# Redesigning an antibody against quinol monooxygenase

An arginine on a strand of quinol monooxygenase, from Actinomycetes, meets both chains of this antibody Fv. Aspartates pair with its charge while other contacts hold its backbone. The rest of the site spreads across neighbouring strands, loops and a helical patch.

Target sequence: MATIVSATWIAIEGHEGTVAESLQSLVEATHAEPGNLVYEVYVDDAEPRVFRIFEKYVDDDAFQAHIDSPHFSEYGTLGAIPHLEGRERRTFRAL

Starting antibody: VH: QVQLVQSGAEVKKPGSSVKVSCKASGYTISDYLMHWVRQAPGQGLEWIGYINPGRKKIEYNQNFKDKATITADESTNTAYMELSSLRSEDTAFYFCARGNDVIDYWGQGTTVTVSS VL: DIQLTQSPSSLSASVGDRVTMSCKSSQSLNILGIPVDNLAWYQQKPGKAPKLLIYWVSSLASGVPSRFSGSGSGTDFTLTISSLQPEDIATYYCHQDAYPYTFGGGTKLEIK

Co-folded model of the target and the binder:
Amino acid sequence: MATIVSATWIAIEGHEGTVAESLQSLVEATHAEPGNLVYEVYVDDAEPRVFRIFEKYVDDDAFQAHIDSPHFSEYGTLGAIPHLEGRERRTFRAL
Amino acid sequence: QVQLVQSGAEVKKPGSSVKVSCKASGYTISDYLMHWVRQAPGQGLEWIGYINPGRKKIEYNQNFKDKATITADESTNTAYMELSSLRSEDTAFYFCARGNDVIDYWGQGTTVTVSS
Amino acid sequence: DIQLTQSPSSLSASVGDRVTMSCKSSQSLNILGIPVDNLAWYQQKPGKAPKLLIYWVSSLASGVPSRFSGSGSGTDFTLTISSLQPEDIATYYCHQDAYPYTFGGGTKLEIK
Repeated sequence: MATIVSATWIAIEGHEGTVAESLQSLVEATHAEPGNLVYEVYVDDAEPRVFRIFEKYVDDDAFQAHIDSPHFSEYGTLGAIPHLEGRERRTFRAL
Repeated sequence: QVQLVQSGAEVKKPGSSVKVSCKASGYTISDYLMHWVRQAPGQGLEWIGYINPGRKKIEYNQNFKDKATITADESTNTAYMELSSLRSEDTAFYFCARGNDVIDYWGQGTTVTVSS
Repeated sequence: DIQLTQSPSSLSASVGDRVTMSCKSSQSLNILGIPVDNLAWYQQKPGKAPKLLIYWVSSLASGVPSRFSGSGSGTDFTLTISSLQPEDIATYYCHQDAYPYTFGGGTKLEIK
């Protein structure tokens, strides 16, 4: 059963560029994961601090592998997350 | 298997300093944040700060920025926290903890006792 | 800084009971109209390090029994144990998981 995730990362004011840079690298690296099916990031047109992340993985183990990956560590944990004021995540199932 | 092993208990006199170590195994410390957390006897948890070893950035709780100095040595996979000008109210358990997406793994804790 | 107030400070219940404890933040965890998930729960047994139970408000950490659940938004968050077990004796802390990384004062859970 595919694991579907929607996440929102909200940058600290003035940190938008740092977050965007890290997310661009994270997108590129995540596409190389054998279990990743979709990884797309968007910036809100009206609010440059708001980044939306859409993710799809073959199963829950593949999603956990993404979180545990060196590139999530480098670009997510180290690169972006310290520059976030807040974040949220929701999981979904396909109809 | 991720493991954080801290240095042993310390008994110190007021006015001295102490350096607590936190050696990581099962992962490379430059890939994650390392937080430090204090727990005074019978009290709750208090965040001291973190080091981002991969980006060479350190962030402190304002209450600790004149008390604590956080460092890391990537060649030994070890993080450190030094407490200076020790006072009796610095008596506490001190924990290191790995910051992934959330704080996920904790060291066993180091007791620092400050007494005359 | 966001202050977290946990209630009750201590709680006594019987094995099998449904247990609920509260964490209230001094500021809404809603940023730019978006409810954010910067809240986690930790279990700490006497003489031990804290252990992650719940992250992102309601996500169960690996190896945590399904009797534990988290919920809430805004200023009000809840940890629930659906059927209390003897091994659940501990102090439970909520944690605001973004700078400046704050903890609640804890709820001490005892078995009658």

All structures and binding outcomes here are computed, and none has been measured. Numbering runs sequentially along each chain, making that arginine R87. Antibody residues are labelled heavy-chain or light-chain, and unlabelled residues belong to the target. Each mutant is built from and compared with the working design, the best so far.

1. Is predicted binding worse or better with heavy-chain D31Y + light-chain I34V? Result: worse. Originally, the aspartate's backbone hydrogen-bonds to S73 and the isoleucine rests against T8, I10 and V50. The mutant cannot be placed reliably on the target, so its contacts offer no explanation.

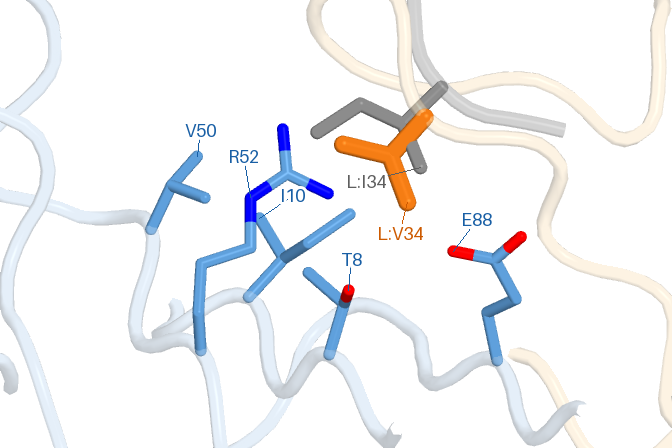
Light-chain I34V near T8, I10 and V50, with the old side chain gray, the new one orange and target residues blue. Throughout, dashed lines are the polar contacts of just the one model drawn; the text follows the consensus of the predictions, so the two can differ.

2. Does heavy-chain G54P + light-chain L32R leave predicted binding increased, decreased or unchanged? Result: decreased. The glycine grazes L78, and the leucine lies against E47 and R49. No trustworthy arrangement emerges for their replacements, leaving the cause open.

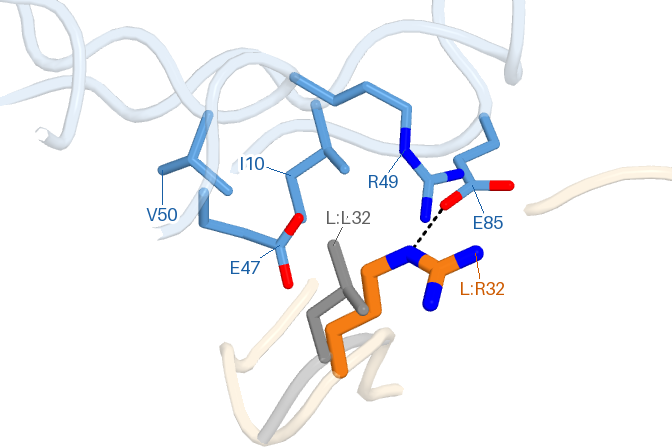
Light-chain L32R with target I10, E47, R49 and V50.

3. Does modelled binding drop with heavy-chain D31N + light-chain P35D? Result: no, it climbs. The asparagine keeps the backbone bond to S73, and the new aspartate only brushes E88, as proline does. Light-chain D37 loses its salt bridge to R90. These contacts do not explain the gain, but both changes enter the working design.

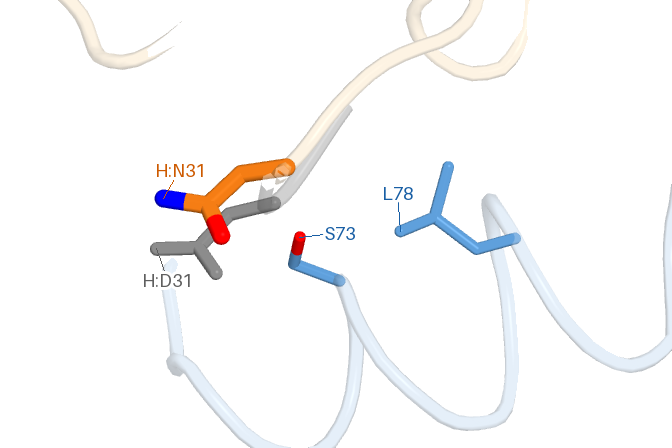
Heavy-chain D31N with target S73 and L78.

4. What is the predicted outcome of heavy-chain G54K + light-chain L32F? Result: improved binding. Lysine lies along E74 and L78, while phenylalanine adds I10 and V50 to leucine's contacts with E47 and R49. L78 also trades heavy-chain R55 for heavy-chain L33 as a neighbour. Either larger side chain could help by covering hydrophobic surface, and both are kept.

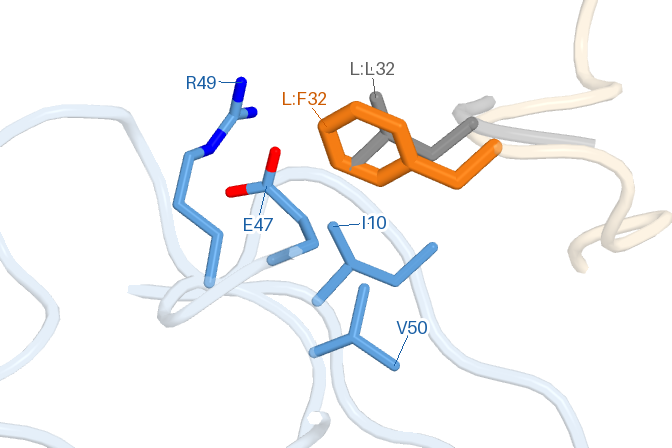
Light-chain L32F with target I10, E47, R49 and V50.

5. Would heavy-chain G99Q + light-chain D37N strengthen the modelled grip? Result: yes, it strengthens. Glutamine skims T77, I81 and R87. Nearby, heavy-chain N100 gains a hydrogen bond to D68 and heavy-chain D101 meets I67. Light-chain N37 preserves the bonds to the R87 and R89 backbones while shedding a negative charge beside E88, which may ease repulsion. Both changes carry forward, their contributions unseparated.

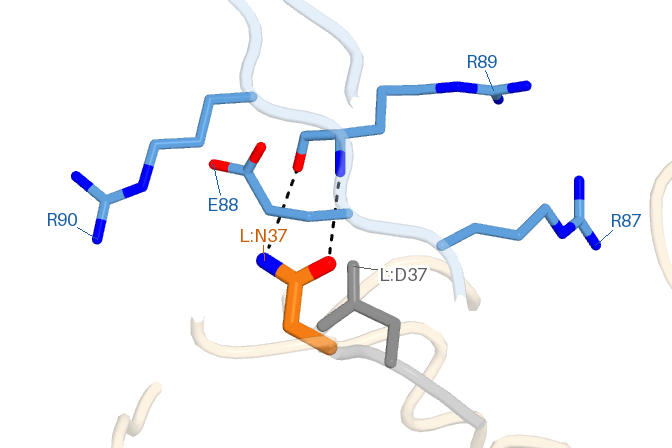
Light-chain D37N with target R87, E88, R89 and R90.

6. Is predicted binding enhanced by heavy-chain L33F + light-chain Y99R? Result: no, greatly diminished. Phenylalanine adds T77 to leucine's L78 and P82 contacts, and arginine reaches P82 where tyrosine has no stable partner. However, heavy-chain N52 loses its bond to the L78 backbone, and heavy-chain D101 lets go of I67 and T77. The new contacts may displace more useful ones.

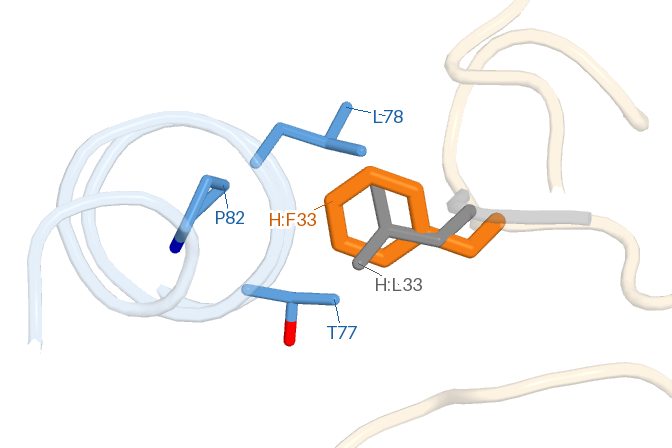
Heavy-chain L33F with target T77, L78 and P82.

7. Is computed binding worse or better with heavy-chain N31D + N100H? Result: worse. The backbone bond to S73 survives. Histidine settles against I67, F72 and S73 but gives up asparagine's hydrogen bond to D68, while heavy-chain D101 loses I67 and T77. The extra packing seems a poor exchange, though either change could contribute.

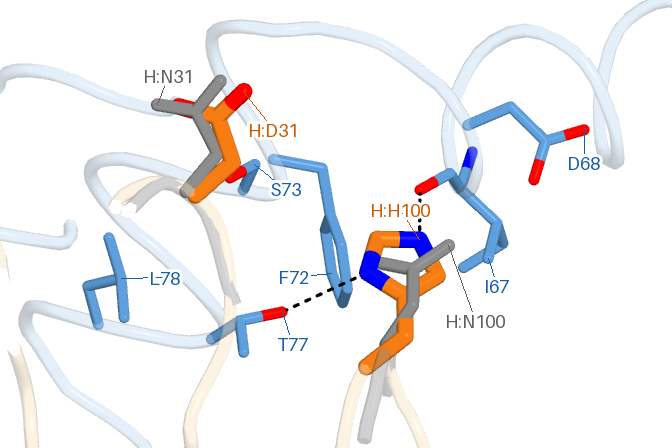
Heavy-chain N31D + N100H with target I67, D68, F72 and S73.

8. Does light-chain I31V + V36I raise predicted binding, lower it or leave it unchanged? Result: about unchanged. The shortened side chain keeps I10 but loses E85, and the lengthened one still covers G86 and R87. These small hydrophobic swaps appear tolerated together, but are not adopted.

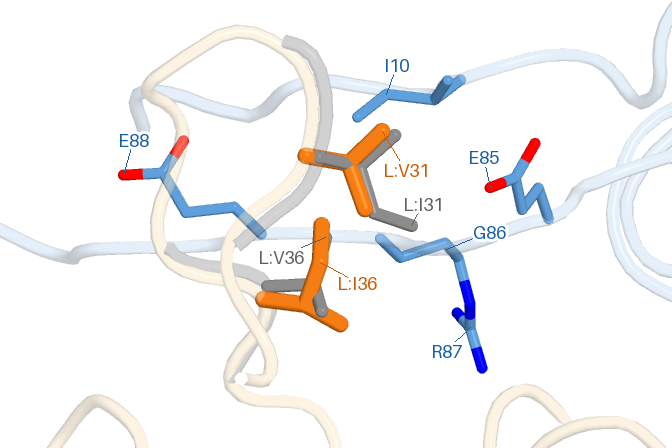
Light-chain I31V + V36I with target I10, E85, G86 and R87.

9. Does expected binding drop with heavy-chain S30T + N31D? Result: no, it holds roughly steady. Threonine, like serine, hardly reaches L78. Aspartate retains the bond to S73, as suits a contact made through the antibody's backbone, though heavy-chain Y32 slips off that serine. The working design stays put.

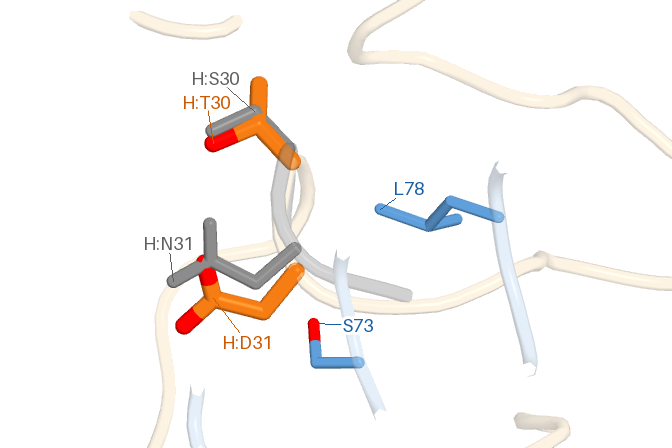
Heavy-chain S30T + N31D with target S73 and L78.

10. What does heavy-chain V102I do to predicted binding? Result: it improves. Both side chains only graze R87, but light-chain N38 gains hydrogen bonds to that arginine's backbone, while some packing on S73 and E88 disappears. The benefit may be indirect, with the extra bulk adjusting how the loops sit. The change is kept.

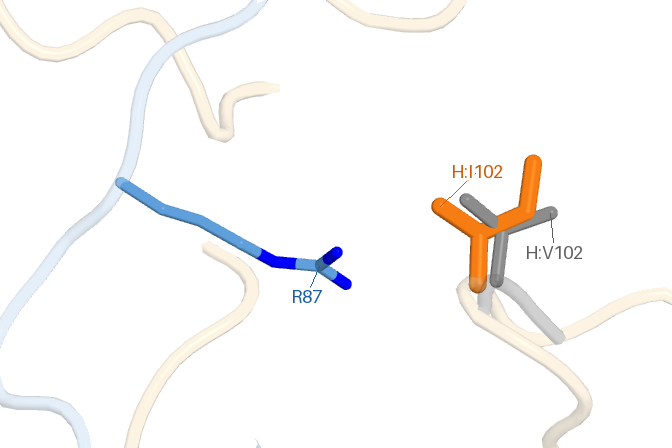
Heavy-chain V102I with target R87.

11. Would heavy-chain D101W + light-chain N38G tighten the predicted grip? Result: no, it weakens sharply. Tryptophan keeps I67 and F72 and reaches F63, but forfeits aspartate's salt bridges to R87 and R89. Glycine drops asparagine's bonds to the R87 backbone. Added hydrophobic contact apparently cannot repay these combined polar losses.

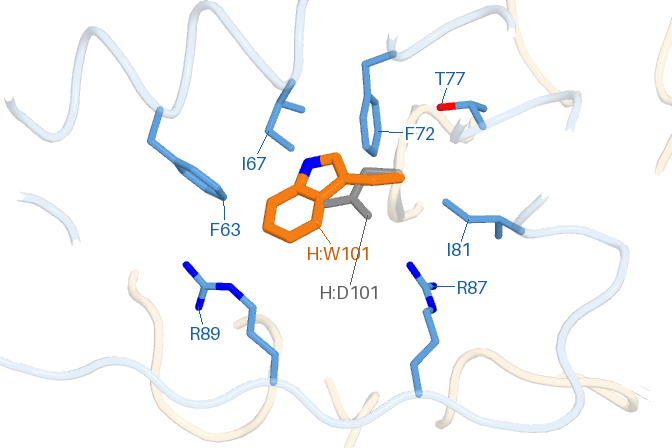
Heavy-chain D101W with target F63, I67, F72, R87 and R89.

12. Is modelled binding enhanced by heavy-chain N100M + light-chain Y99W? Result: no, much diminished. Methionine meets I67 and bonds to T77 through its backbone, and tryptophan finds a new partner in I12. Asparagine's bond to D68 is gone, however, and heavy-chain D101 loses I67, F72 and T77. Disturbance of this heavy-chain loop is a plausible cause.

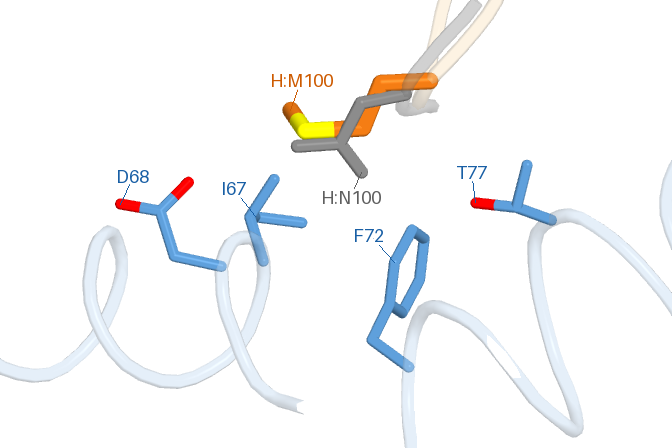
Heavy-chain N100M with target I67, D68, F72 and T77.

13. Is predicted binding worse or better with heavy-chain D101T + I102P? Result: far worse. Threonine keeps only the backbone bond to R87, losing aspartate's salt bridges and helix contacts. Proline loses isoleucine's light touch on R87. Both the missing charge and proline's constrained backbone could matter.

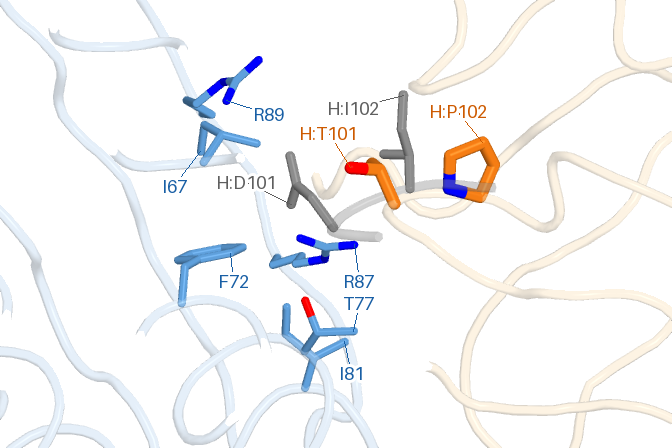
Heavy-chain D101T + I102P with target I67, F72, R87 and R89.

14. Is computed binding increased, decreased or unchanged by heavy-chain N31T + L33Y? Result: greatly decreased. Threonine maintains the S73 bond, while tyrosine keeps L78 but loses leucine's contact with P82. Heavy-chain R55 releases the E74 backbone, although heavy-chain K54 gains a salt bridge to E74. As in mutant 6, an aromatic ring may fit poorly here, but neither mutant isolates it.

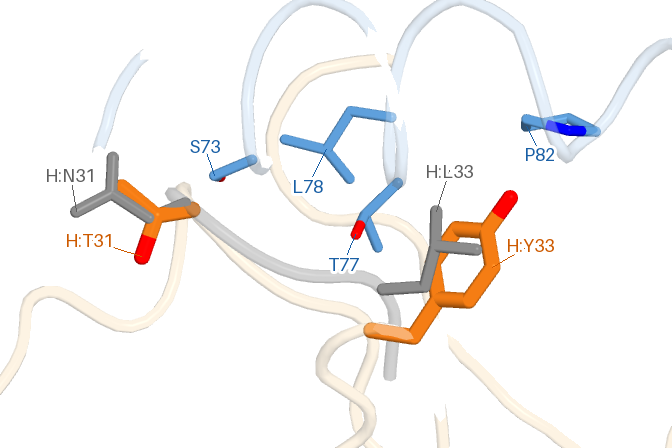
Heavy-chain N31T + L33Y with target S73, T77, L78 and P82.

15. Does predicted binding drop with heavy-chain D101G? Result: yes, steeply. The backbone bond to R87 remains, but the salt bridges and the packing against I67 and F72 vanish. Heavy-chain N100 also loses D68. This lone change ties the loss to the aspartate, which probably both pairs with the arginines and steadies its loop.

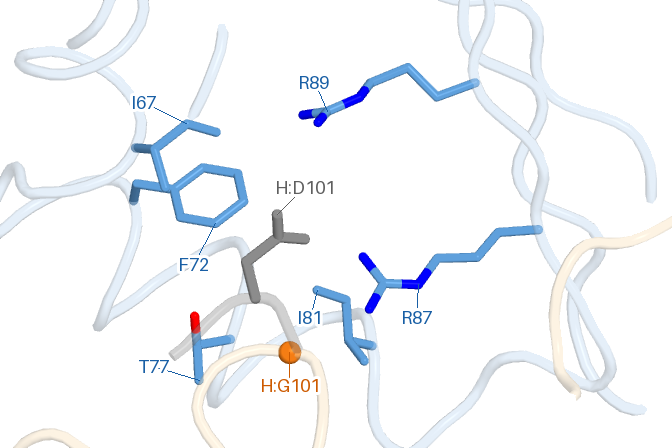
Heavy-chain D101G with target I67, F72, R87 and R89.

16. What binding outcome is expected from heavy-chain Y50V + D101Y? Result: severely impaired binding. Valine loses a faint contact with P82. The new tyrosine lies against I67, F72 and I81, but the salt bridges and the neighbouring bond to D68 disappear. Again, a ring seems no substitute for the charge.

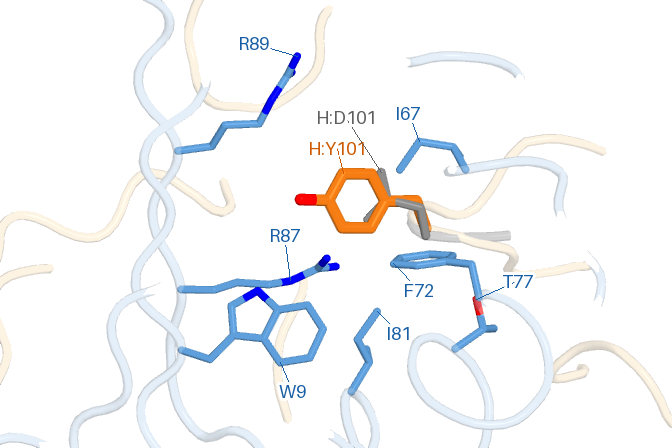
Heavy-chain D101Y with target I67, F72, I81, R87 and R89.

17. Would heavy-chain N100H strengthen the computed grip? Result: no, it weakens. Histidine gains contacts with I67, F72 and T77 but lacks asparagine's bond to D68, and heavy-chain D101 again loses I67 and T77. This change is enough to hurt by itself, suggesting it also drives the decline in mutant 7.

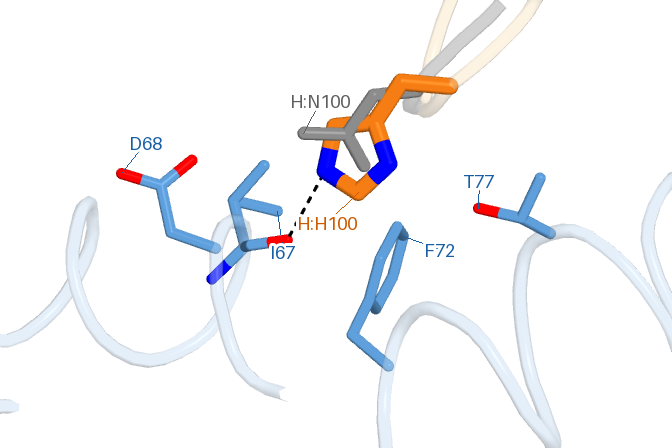
Heavy-chain N100H with target I67, D68, F72 and T77.

The best design overall is mutant 10, which carries heavy-chain D31N + G54K + G99Q + V102I and light-chain L32F + P35D + D37N. It is predicted to bind far better than the starting antibody, and its interface is modelled with confidence.

Final antibody: VH: QVQLVQSGAEVKKPGSSVKVSCKASGYTISNYLMHWVRQAPGQGLEWIGYINPKRKKIEYNQNFKDKATITADESTNTAYMELSSLRSEDTAFYFCARQNDIIDYWGQGTTVTVSS VL: DIQLTQSPSSLSASVGDRVTMSCKSSQSLNIFGIDVNNLAWYQQKPGKAPKLLIYWVSSLASGVPSRFSGSGSGTDFTLTISSLQPEDIATYYCHQDAYPYTFGGGTKLEIK

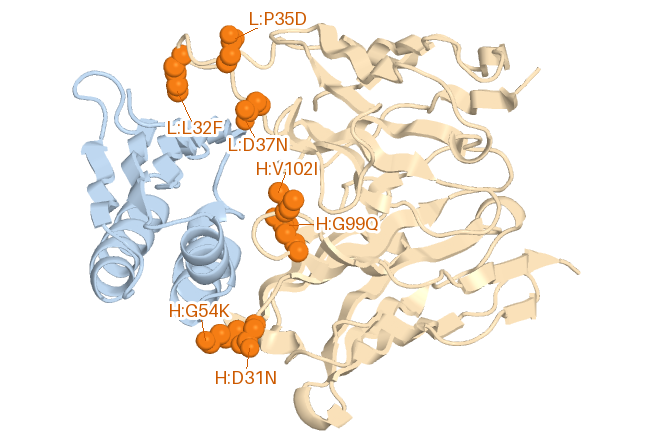
The final complex, with the target pale blue, the antibody pale orange and side chains that differ from the start as orange spheres.

What does this target want from a binder? The predictions most clearly favor aspartate at heavy-chain 101, pairing with R87 and R89. Every mutant replacing it fares far worse. Next door, they favor asparagine at heavy-chain 100, bonded to D68, and isoleucine over valine at heavy-chain 102. Light-chain N37 and N38 hold the target strand's backbone with neutral polar residues, while light-chain D97 and W56 supply charge pairing and packing at R87.

Around that core, the predictions favor covering I10 and V50 with hydrophobic side chains such as light-chain F32 and I34. On L78, the best design places heavy-chain L33, N52 and K54, though the lysine's benefit cannot be separated from that of light-chain F32.

The predictions argue against histidine at heavy-chain 100 and, on the evidence of paired changes, against methionine there or aromatic rings at heavy-chain 33. Here, extra packing is favored when it leaves the salt bridges and hydrogen bonds around R87 and D68 intact.